# Mutations in a nanobody directed at Nonomuraea arsenate reductase

The target was an arsenate reductase from Nonomuraea, possibly a single domain of the protein. The modelled site comprised one face of a helix, the loop following it, and neighbouring strand and loop residues. The binder was a 113-residue nanobody (VHH), and numbering is sequential along each chain.

Target sequence: MEIWINPACSKCRSALSVLDAEAAEYTVRRYLDDPPDEAEIREVLTRLGLEPWDIARTGEARAAELGMDAWPRDAQTRDRWICALAEHPILIQRPIITADDGSAVIGRSEEAVRDALSRPSPGDAGA

Starting nanobody: EVQLVESGGGVVQPGGSLRLSCVASRIISSLDGMAWYRQTPGNQRDWLATILSFDIALYADSVKGRFTVSRDNAKNTVYLQMNSLRPEDTALYYCRDSSRNYWGQGTLVTVSS

In silico complex, binder last:
């Protein structure tokens, strides 16, 4: 399990408190210091089952500077959104938790964090 | 190869203070996510605190305001400063590396009058 955090974000701290209370095994990624590239963003979107505009923090000043509110949310603009997230990691919604089964969640509630903990390992499903 | 070694436990009166140390092996390249737990006999380990970055830490409600985590990167050491100790703080105290699920051996803290 890996968790993408901004330590200053209260939702990230809340998610970590839940993981620590359960003594979960996880690695911390400080994604503003070690930003994902476009390939990693595509991978995490696949694990989330989401599109780039679903994880974009359009309320950020950088999003306003880019005019992201006016961007279409379709197949033709998808790569533009991914490029913006890679260039400006502050735009990425956090925390992101990659579960052991190869899925991911946006861990902004205790329920979402505990859902990630309850997911089976890749070998559990009949290996 | 990878070791976490706690020290600084002992006997202290209620209201007293102790500082615990956890020395981590050099294989642990970052102290971020290092945590303190405690355990009484017959119970699960209770999470107390996690050092998230140099100046940001997380605390369980039961110890907030009394316990402080800190670190010295040069010594590869995490500290737990425990103030205003109470008899219910009597426990075996562990440090943990959450990323590798490494636990130390524990250091005993006894708070008694």
């Amino acid at each position: 399990m890996e968790i993408w955090i901004n330590p200053a974000c209260s939702k990230c701290r809340s998610a970590l408190s839940v993981l620590d209370a359960e003594a979960a095994e996880y690695t911390v990624r400080r994604y503003l210091d070690d930003p994902p590239d476009e390939a990693e963003i595509r991978e995490v979107l696949t694990r989330l089952g989401l599109e780039p505009w679903d994880i974009a923090r359009t309320g950020e000043a950088r999003a306003a500077e880019l005019g992201m509110d006016a961007w279409p949310r379709d197949a033709q603009t998808r790569d533009r959104w991914i490029c913006a997230l890679a260039e400006h990691p502050i735009l990425i919604q956090r925390p992101i938790i990659t579960a052991d089964d190869g899925s991911a969640v946006i861990g902004r509630s205790e329920e979402a964090v505990r859902d990630a903990l309850s997911r089976p390992s890749p070998g559990d499903a009949g290996a | 190869e990878v070791q976490l070694v706690e020290s600084g436990g002992g006997v202290v009166q209620p209201g007293g203070s102790l500082r615990l140390s956890c020395v981590a092996s050099r294989i642990i390249s970052s102290l971020d996510g290092m945590a303190w737990y405690r355990q009484t006999p017959g119970n699960q380990r209770d999470w107390l605190a996690t050092i998230l970055s140099f100046d940001i830490a997380l605390y369980a409600d039961s110890v907030k305001g009394r316990f402080t985590v800190s670190r010295d990167n040069a010594k590869n050491t995490v500290y737990l400063q425990m103030n205003s100790l109470r008899p219910e703080d009597t426990a075996l105290y562990y440090c943990r590396d959450s990323s590798r699920n490494y636990w130390g051996q524990g250091t005993l803290v006894t708070v008694s009058s």

In the starting model, nanobody CDR2 residues L52, I56 and L58 covered target I5, P7, R13 and L16, while nanobody T50 hydrogen-bonded to target D20. Framework residues Y37 and W47 lay against target S17, D20 and A23, and CDR3 ran along target A23 to T27.

All structures and binding outcomes described here were computational predictions, and none was measured. Each mutant was built on and compared with the working design, the best sequence up to that point.

## T50G+L58F+S98M

Predicted binding was far weaker with T50G+L58F+S98M, and the mutant could not be placed reliably. Glycine removed the hydroxyl that had bonded to target D20, while larger side chains replaced the leucine beside target R13 and L16 and the serine beside target Y26. Their effects could not be separated.

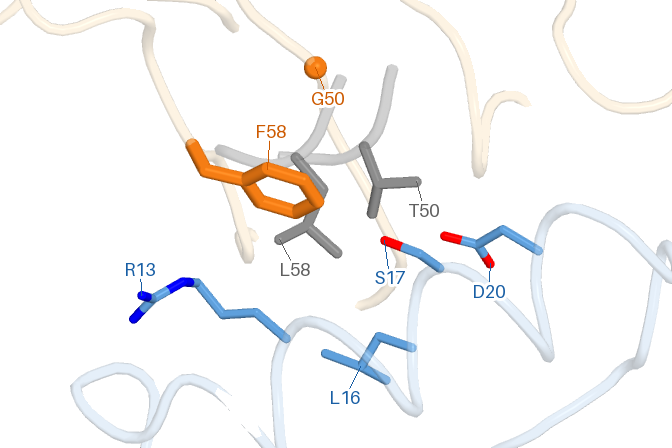
Nanobody L58F and T50G near target R13, L16 and D20, with old side chains in gray, new ones in orange and target residues in blue. In every panel, a dashed line is a polar contact in that particular model; the text follows the consensus of the predictions, so the two can differ.

## T50I

T50I alone made predicted binding much weaker and left the pose uncertain. Isoleucine is branched like threonine but lacks the hydroxyl that bonded to target D20, so it probably left that carboxylate facing a nonpolar group. Loss of the same bond may have contributed to the preceding result.

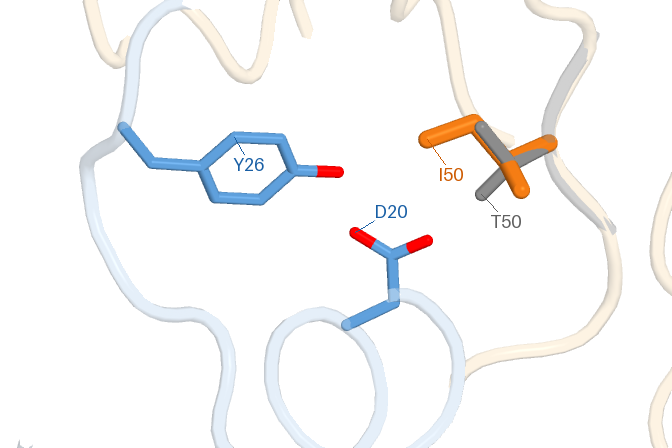
Nanobody T50I, overlaid on the earlier pose, with target D20 and Y26.

## L52V+I56V+R96Y

The L52V+I56V+R96Y mutant was predicted to bind far more weakly, and no dependable complex emerged. The valines shortened side chains that had reached target I5, P7 and L16. Tyrosine replaced an arginine that had hydrogen-bonded to the backbone of target A23 and A24. Any of these changes could have been responsible.

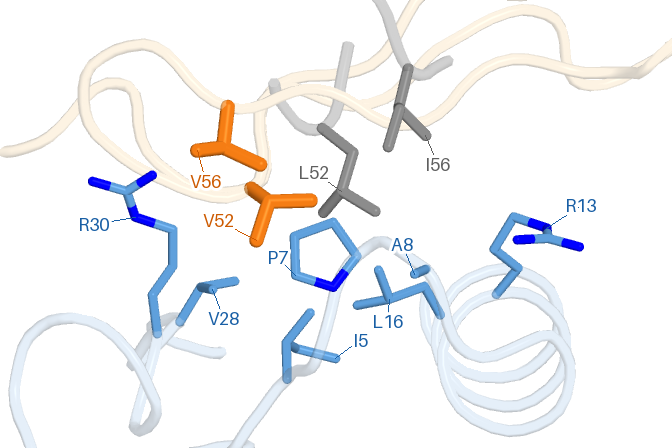
Nanobody L52V and I56V among target I5, P7, L16 and V28.

## L31M+A57Q+L58I

L31M+A57Q+L58I gave stronger predicted binding and became the working design. The backbone of nanobody Q57 formed a hydrogen bond to target R13, where alanine had made no steady contact. Nanobody I58 still lay against target R13 and L16, position 31 remained without a lasting partner, and nanobody L52 loosened from target I5 and L16. The new bond was a plausible contributor, although no mutation was isolated.

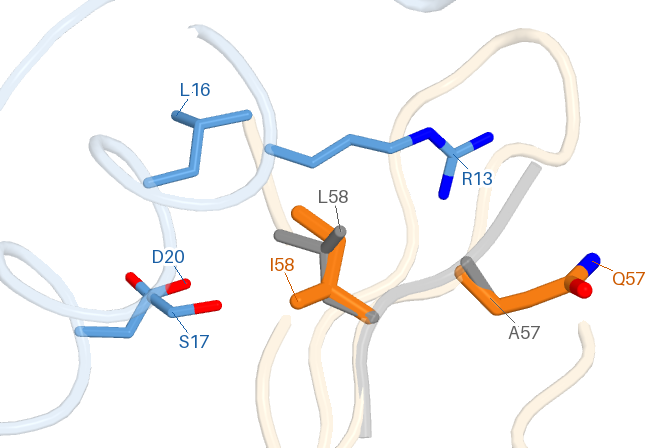
Nanobody L58I and A57Q beside target R13, L16 and S17.

## I56V

Predicted binding was essentially unchanged by I56V, which was not carried forward. Valine rested against target P7 as isoleucine had, suggesting that a slightly smaller hydrophobic side chain was enough to cover the proline ring.

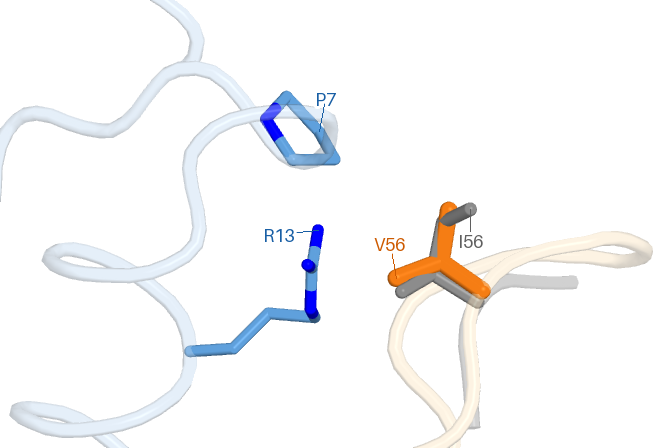
Nanobody I56V with target P7 and R13.

## L52M+S53N+S98D

With L52M+S53N+S98D, predicted binding was far weaker and the nanobody adopted a different pose. Previously, its S53 had hydrogen-bonded to target R30 and its S98 had paired backbones with target Y26. Now nanobody M52 met target L66 and G67, nanobody N53 grazed target E65, and nanobody D98 touched target P72 and formed a salt bridge with target R80. These contacts belonged to another surface and suggested that the mutant no longer suited the original site.

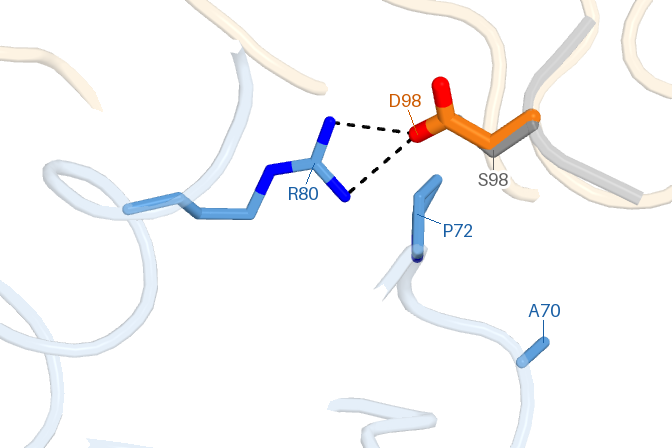
Nanobody S98D with target A70, P72 and R80, the earlier binder overlaid on the new pose.

## G33V

G33V strengthened predicted binding and was carried forward. The CDR1 glycine had made no steady contact, whereas valine lay against target Y26, probably filling a space beside the aromatic ring. Nanobody S98 gave up its nonpolar contact with that tyrosine but kept its backbone bond, and nanobody S99 gained a hydrogen bond to the tyrosine's backbone.

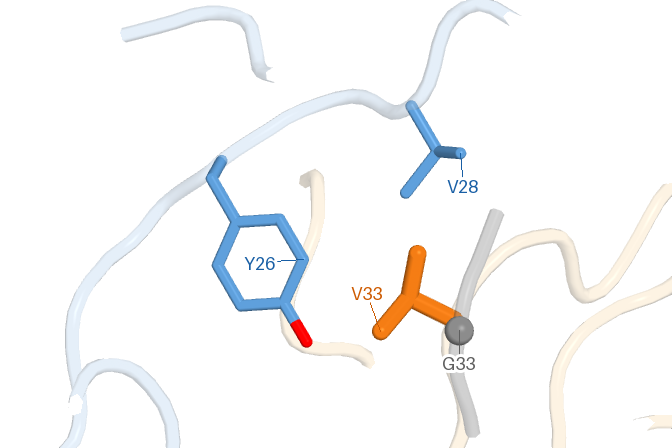
Nanobody G33V beside target Y26 and V28.

## V33F

V33F led to weaker predicted binding. Phenylalanine reached target I5, L16 and V28 in place of Y26. Nanobody D32 gained a salt bridge with target R30, and nanobody L52 met target P7 and R13. However, nanobody S98 and S99 lost their hydrogen bonds to the target Y26 backbone, and nanobody T50 fitted less closely against target D20. The added contacts apparently did not repay these losses.

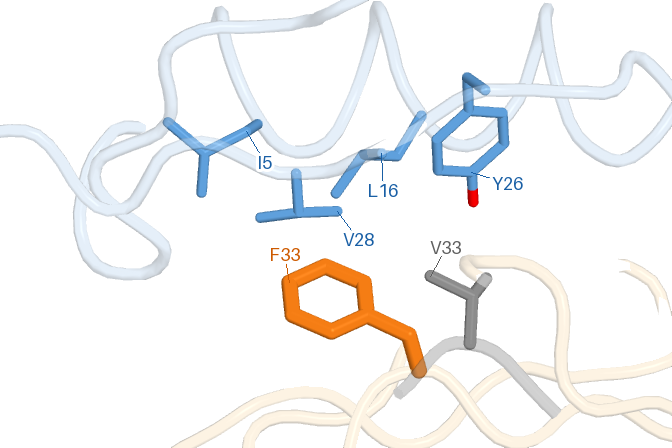
Nanobody V33F with target I5, L16, Y26 and V28.

## L52R+I58L+R100Q

Much weaker binding was predicted for L52R+I58L+R100Q, whose position on the target was unresolved. Nanobody L52 had sat loosely near target I5, L16 and V28, a hydrophobic patch likely to disfavor a charge. Arginine was therefore the main suspect, though an unproven one: leucine had already been accommodated at position 58, and nanobody R100 had only brushed target E25.

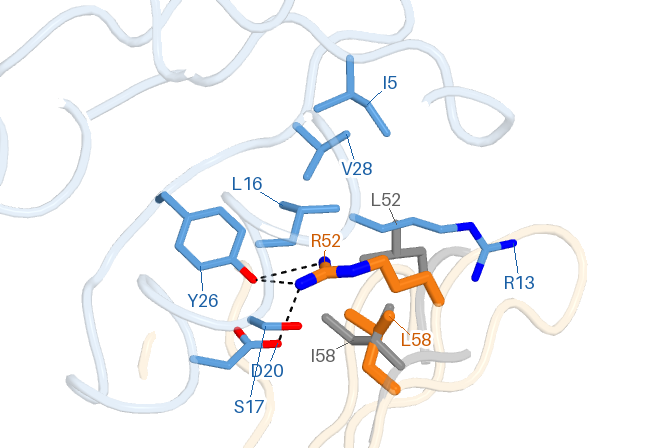
Nanobody L52R and I58L near target I5, R13, L16 and V28.

## L52I+S53G+I58L

The L52I+S53G+I58L mutant showed stronger predicted binding and became the working design. Nanobody I52 settled against target L16 and V28, which leucine had only skimmed, and its backbone hydrogen-bonded to target R30. That arginine also gained a salt bridge with nanobody D55 and a light contact with G53, while losing contact with F54. Nanobody L58 still covered target R13 and L16. Altered branching and a flexible glycine may together have improved the fit of CDR2.

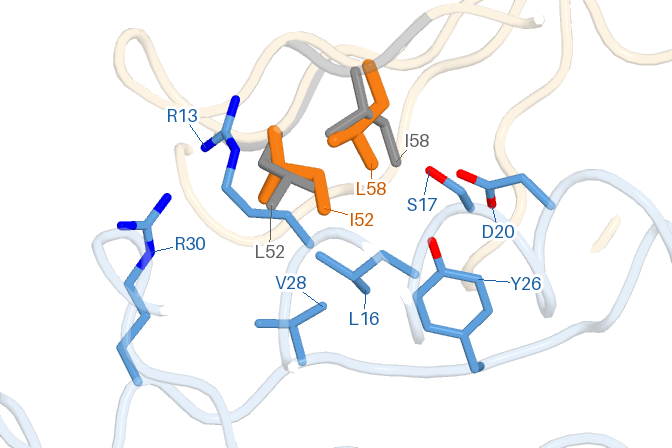
Nanobody I58L and L52I with target R13, L16, V28 and R30.

## L58K+S98G+S99T

L58K+S98G+S99T greatly weakened predicted binding. Nanobody K58 retained contact with target R13 but not L16. In CDR3, G98 preserved the backbone bond to target Y26, but T99 lost the serine's hydrogen bond and only grazed target E25 to T27. Both ends of the interface thus appeared to loosen.

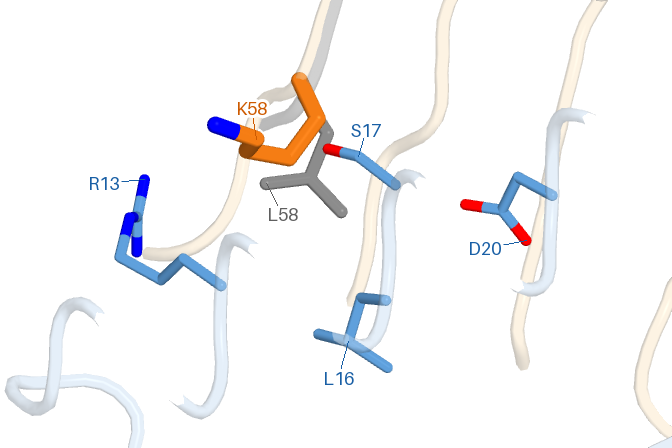
Nanobody L58K beside target R13, L16, S17 and D20.

## I56E

Predicted binding was far weaker after I56E. Glutamate still touched target P7, so the contacts alone did not explain the result. Because valine had been tolerated, a likely cause was the cost of stripping water from a carboxylate against the nonpolar proline ring.

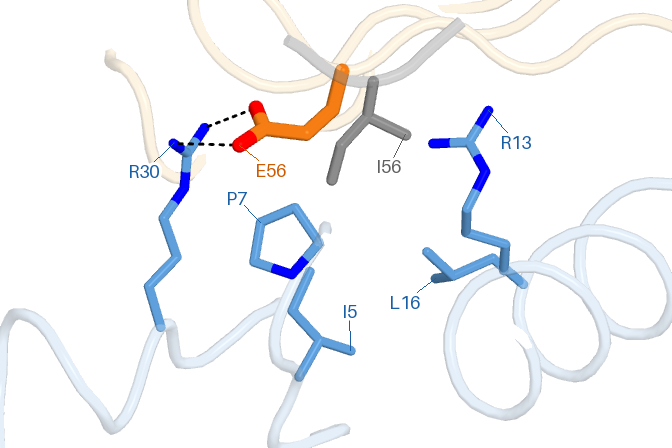
Nanobody I56E with target I5, P7, R13 and R30.

## S98Y

The S98Y mutant was expected to bind much more weakly. The new tyrosine hydrogen-bonded to target D20 and lay against both D20 and Y26, but nanobody positions 98 and 99 lost their bonds to the target Y26 backbone. As with V33F, a bulky ring seemed to gain contacts by displacing CDR3.

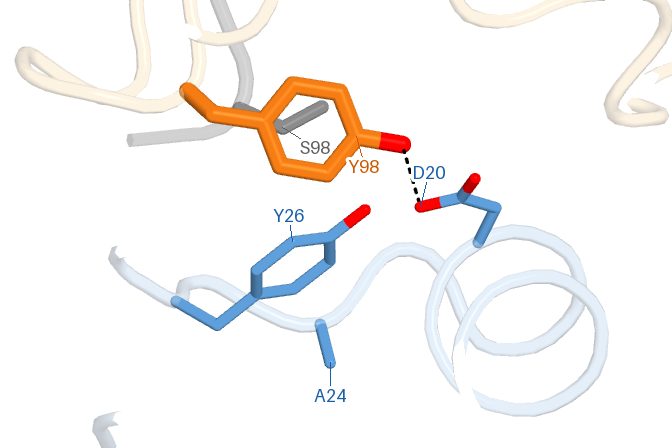
Nanobody S98Y near target D20, A24 and Y26.

## L58K

On its own, L58K gave weaker predicted binding. Lysine hydrogen-bonded to target S17 and the R13 backbone and touched L16 and S17, while nanobody W47 lost contact with target S17 and A21. The polar bonds apparently did not make up for the disturbed fit. The penalty was smaller than for L58K+S98G+S99T, implying that the CDR3 changes had added to that loss.

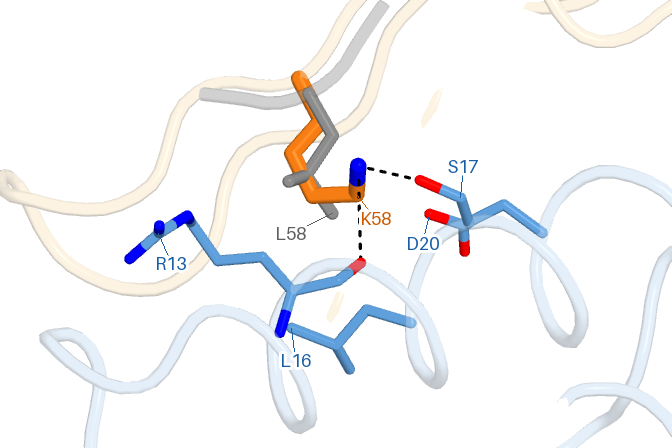
Nanobody L58K against target helix residues R13, L16, S17 and D20.

## M31L+V33S+R100T

M31L+V33S+R100T left predicted binding about the same and was not retained. Nanobody S33 kept contact with target Y26 and added a hydrogen bond, and nanobody L31 and the S30 backbone engaged target R30. Nanobody S98 moved against target Y26, but S99 lost its bond there, so gains and losses may have cancelled. Nanobody T100, like the arginine before it, scarcely reached target E25.

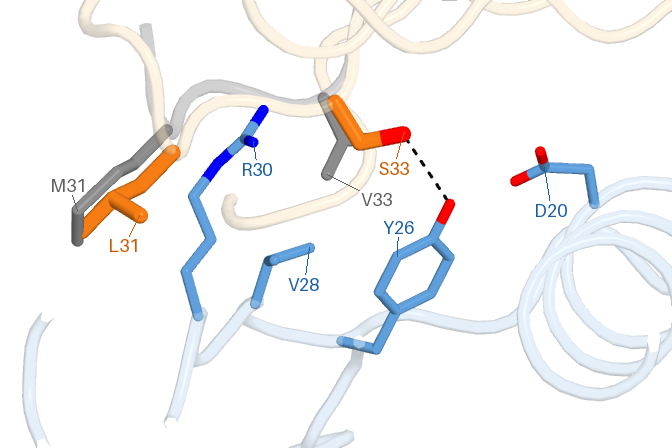
Nanobody V33S and M31L with target Y26, V28 and R30.

## R96Y

R96Y alone produced far weaker predicted binding, without a trustworthy pose. Arginine had lain against target A23 and hydrogen-bonded to the backbone of A23 and A24. Its flexible chain and several donors suit exposed carbonyls near a helix end, an arrangement tyrosine probably could not reproduce. This mutation could have sufficed for the loss with L52V+I56V+R96Y.

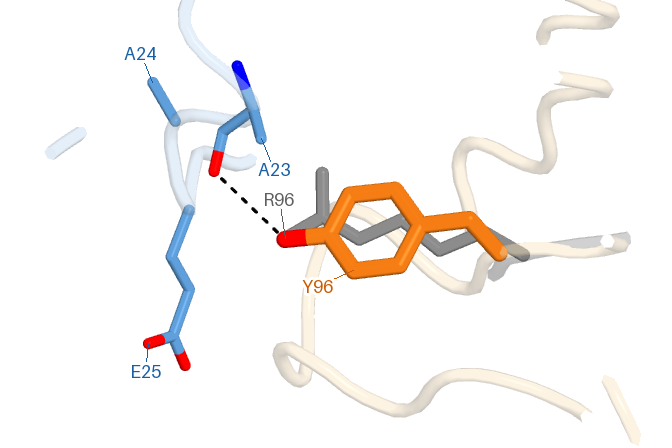
Nanobody R96Y beside target A23, A24 and E25.

## M31L+V33S+L58I

No appreciable change in predicted binding followed M31L+V33S+L58I, and the working design was kept. Nanobody S33 and S98 again gained contacts with target Y26, as did nanobody L31 and S30 with target R30. Nanobody I58 touched target S17 as well as R13 and L16, but nanobody I52 lost its backbone bond to target R30. The exchange appeared roughly even.

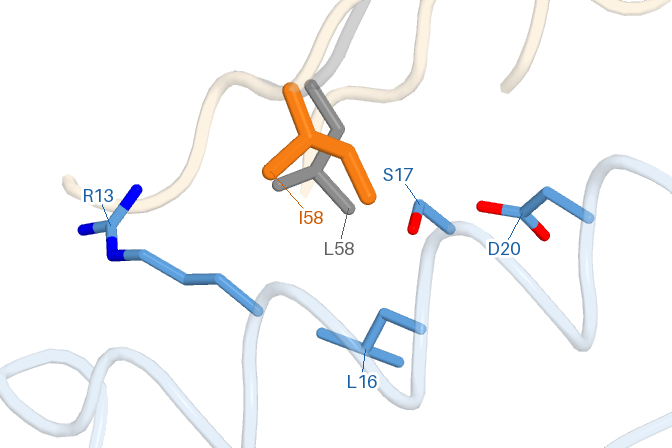
Nanobody L58I with target R13, L16 and S17.

## T50R+I52E+S98F

For T50R+I52E+S98F, predicted binding was much weaker and no convincing complex was obtained. The mutations removed the hydroxyl bonded to target D20, put a charge where isoleucine had met target L16 and V28, and added a ring beside target Y26. Arginine could in principle pair with the aspartate, but this combination did not reveal its individual effect.

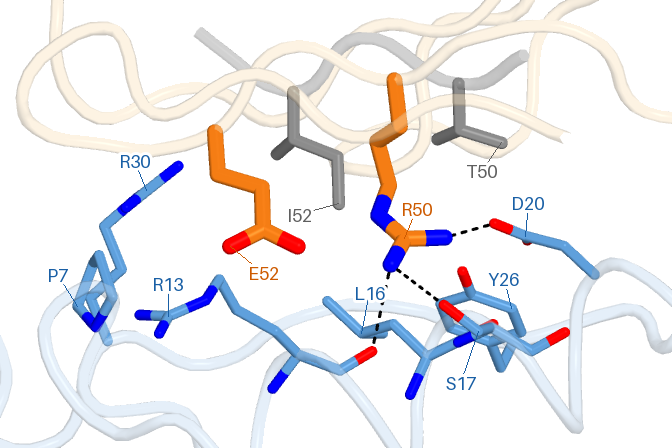
Nanobody T50R and I52E near target L16, D20, Y26 and R30.

## V33W

V33W resulted in far weaker predicted binding. Tryptophan lay against target T27 and V28 instead of Y26, and nanobody N101 gained a hydrogen bond to target E25. Nanobody S98 and S99 lost their bonds to the target Y26 backbone, as they had with phenylalanine, which supported a size limit at position 33.

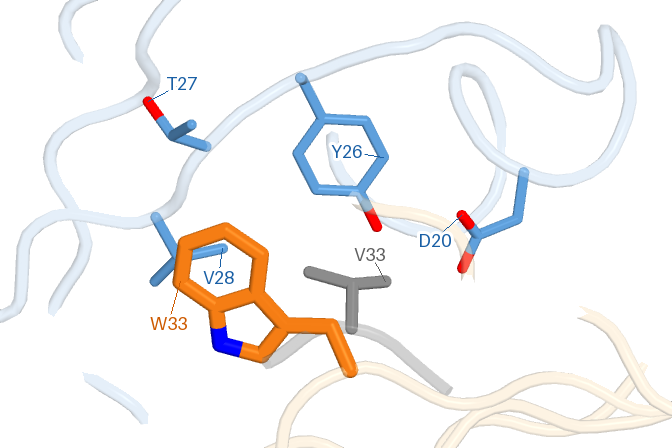
Nanobody V33W with target Y26, T27 and V28.

## Final design and preferences of the target

The best design carried L31M+G33V+L52I+S53G+A57Q, with position 58 returned to leucine. Its predicted binding was far stronger than that of the starting nanobody, and its interface was modelled with confidence.

Final nanobody: EVQLVESGGGVVQPGGSLRLSCVASRIISSMDVMAWYRQTPGNQRDWLATIIGFDIQLYADSVKGRFTVSRDNAKNTVYLQMNSLRPEDTALYYCRDSSRNYWGQGTLVTVSS

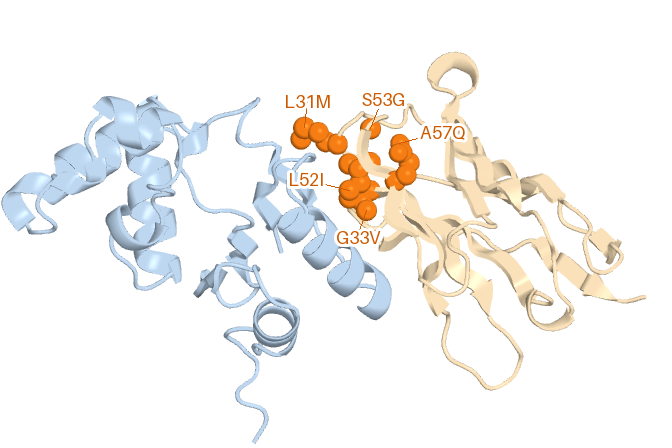
The final complex, with the target in pale blue, the nanobody in pale orange and side chains that differ from the start as orange spheres.

The predictions favored a binder that kept its polar anchors: the T50 hydroxyl for target D20, R96 for the backbone of target A23 and A24, and the small S98 and S99 for the backbone of target Y26. Framework Y37 and W47 supported the interface around target D20 but were never varied.

Around these anchors, the predictions favored aliphatic side chains of moderate size. The preferred nanobody residues were valine at 33 against target Y26, isoleucine or valine at 56 against target P7, and leucine or isoleucine at 58 against target R13 and L16. Serine at 33 was also tolerated alongside other mutations. Nanobody I52 with G53, near target L16, V28 and R30, and nanobody Q57, near target R13, were favored only as parts of combinations.

The predictions argued against aromatic rings at nanobody positions 33, 96 and 98, isoleucine at 50, glutamate at 56, lysine at 58 and, less certainly, a charge at 52. Every mutant that broke both CDR3 bonds to the target Y26 backbone had weaker predicted binding, whatever contacts it gained elsewhere.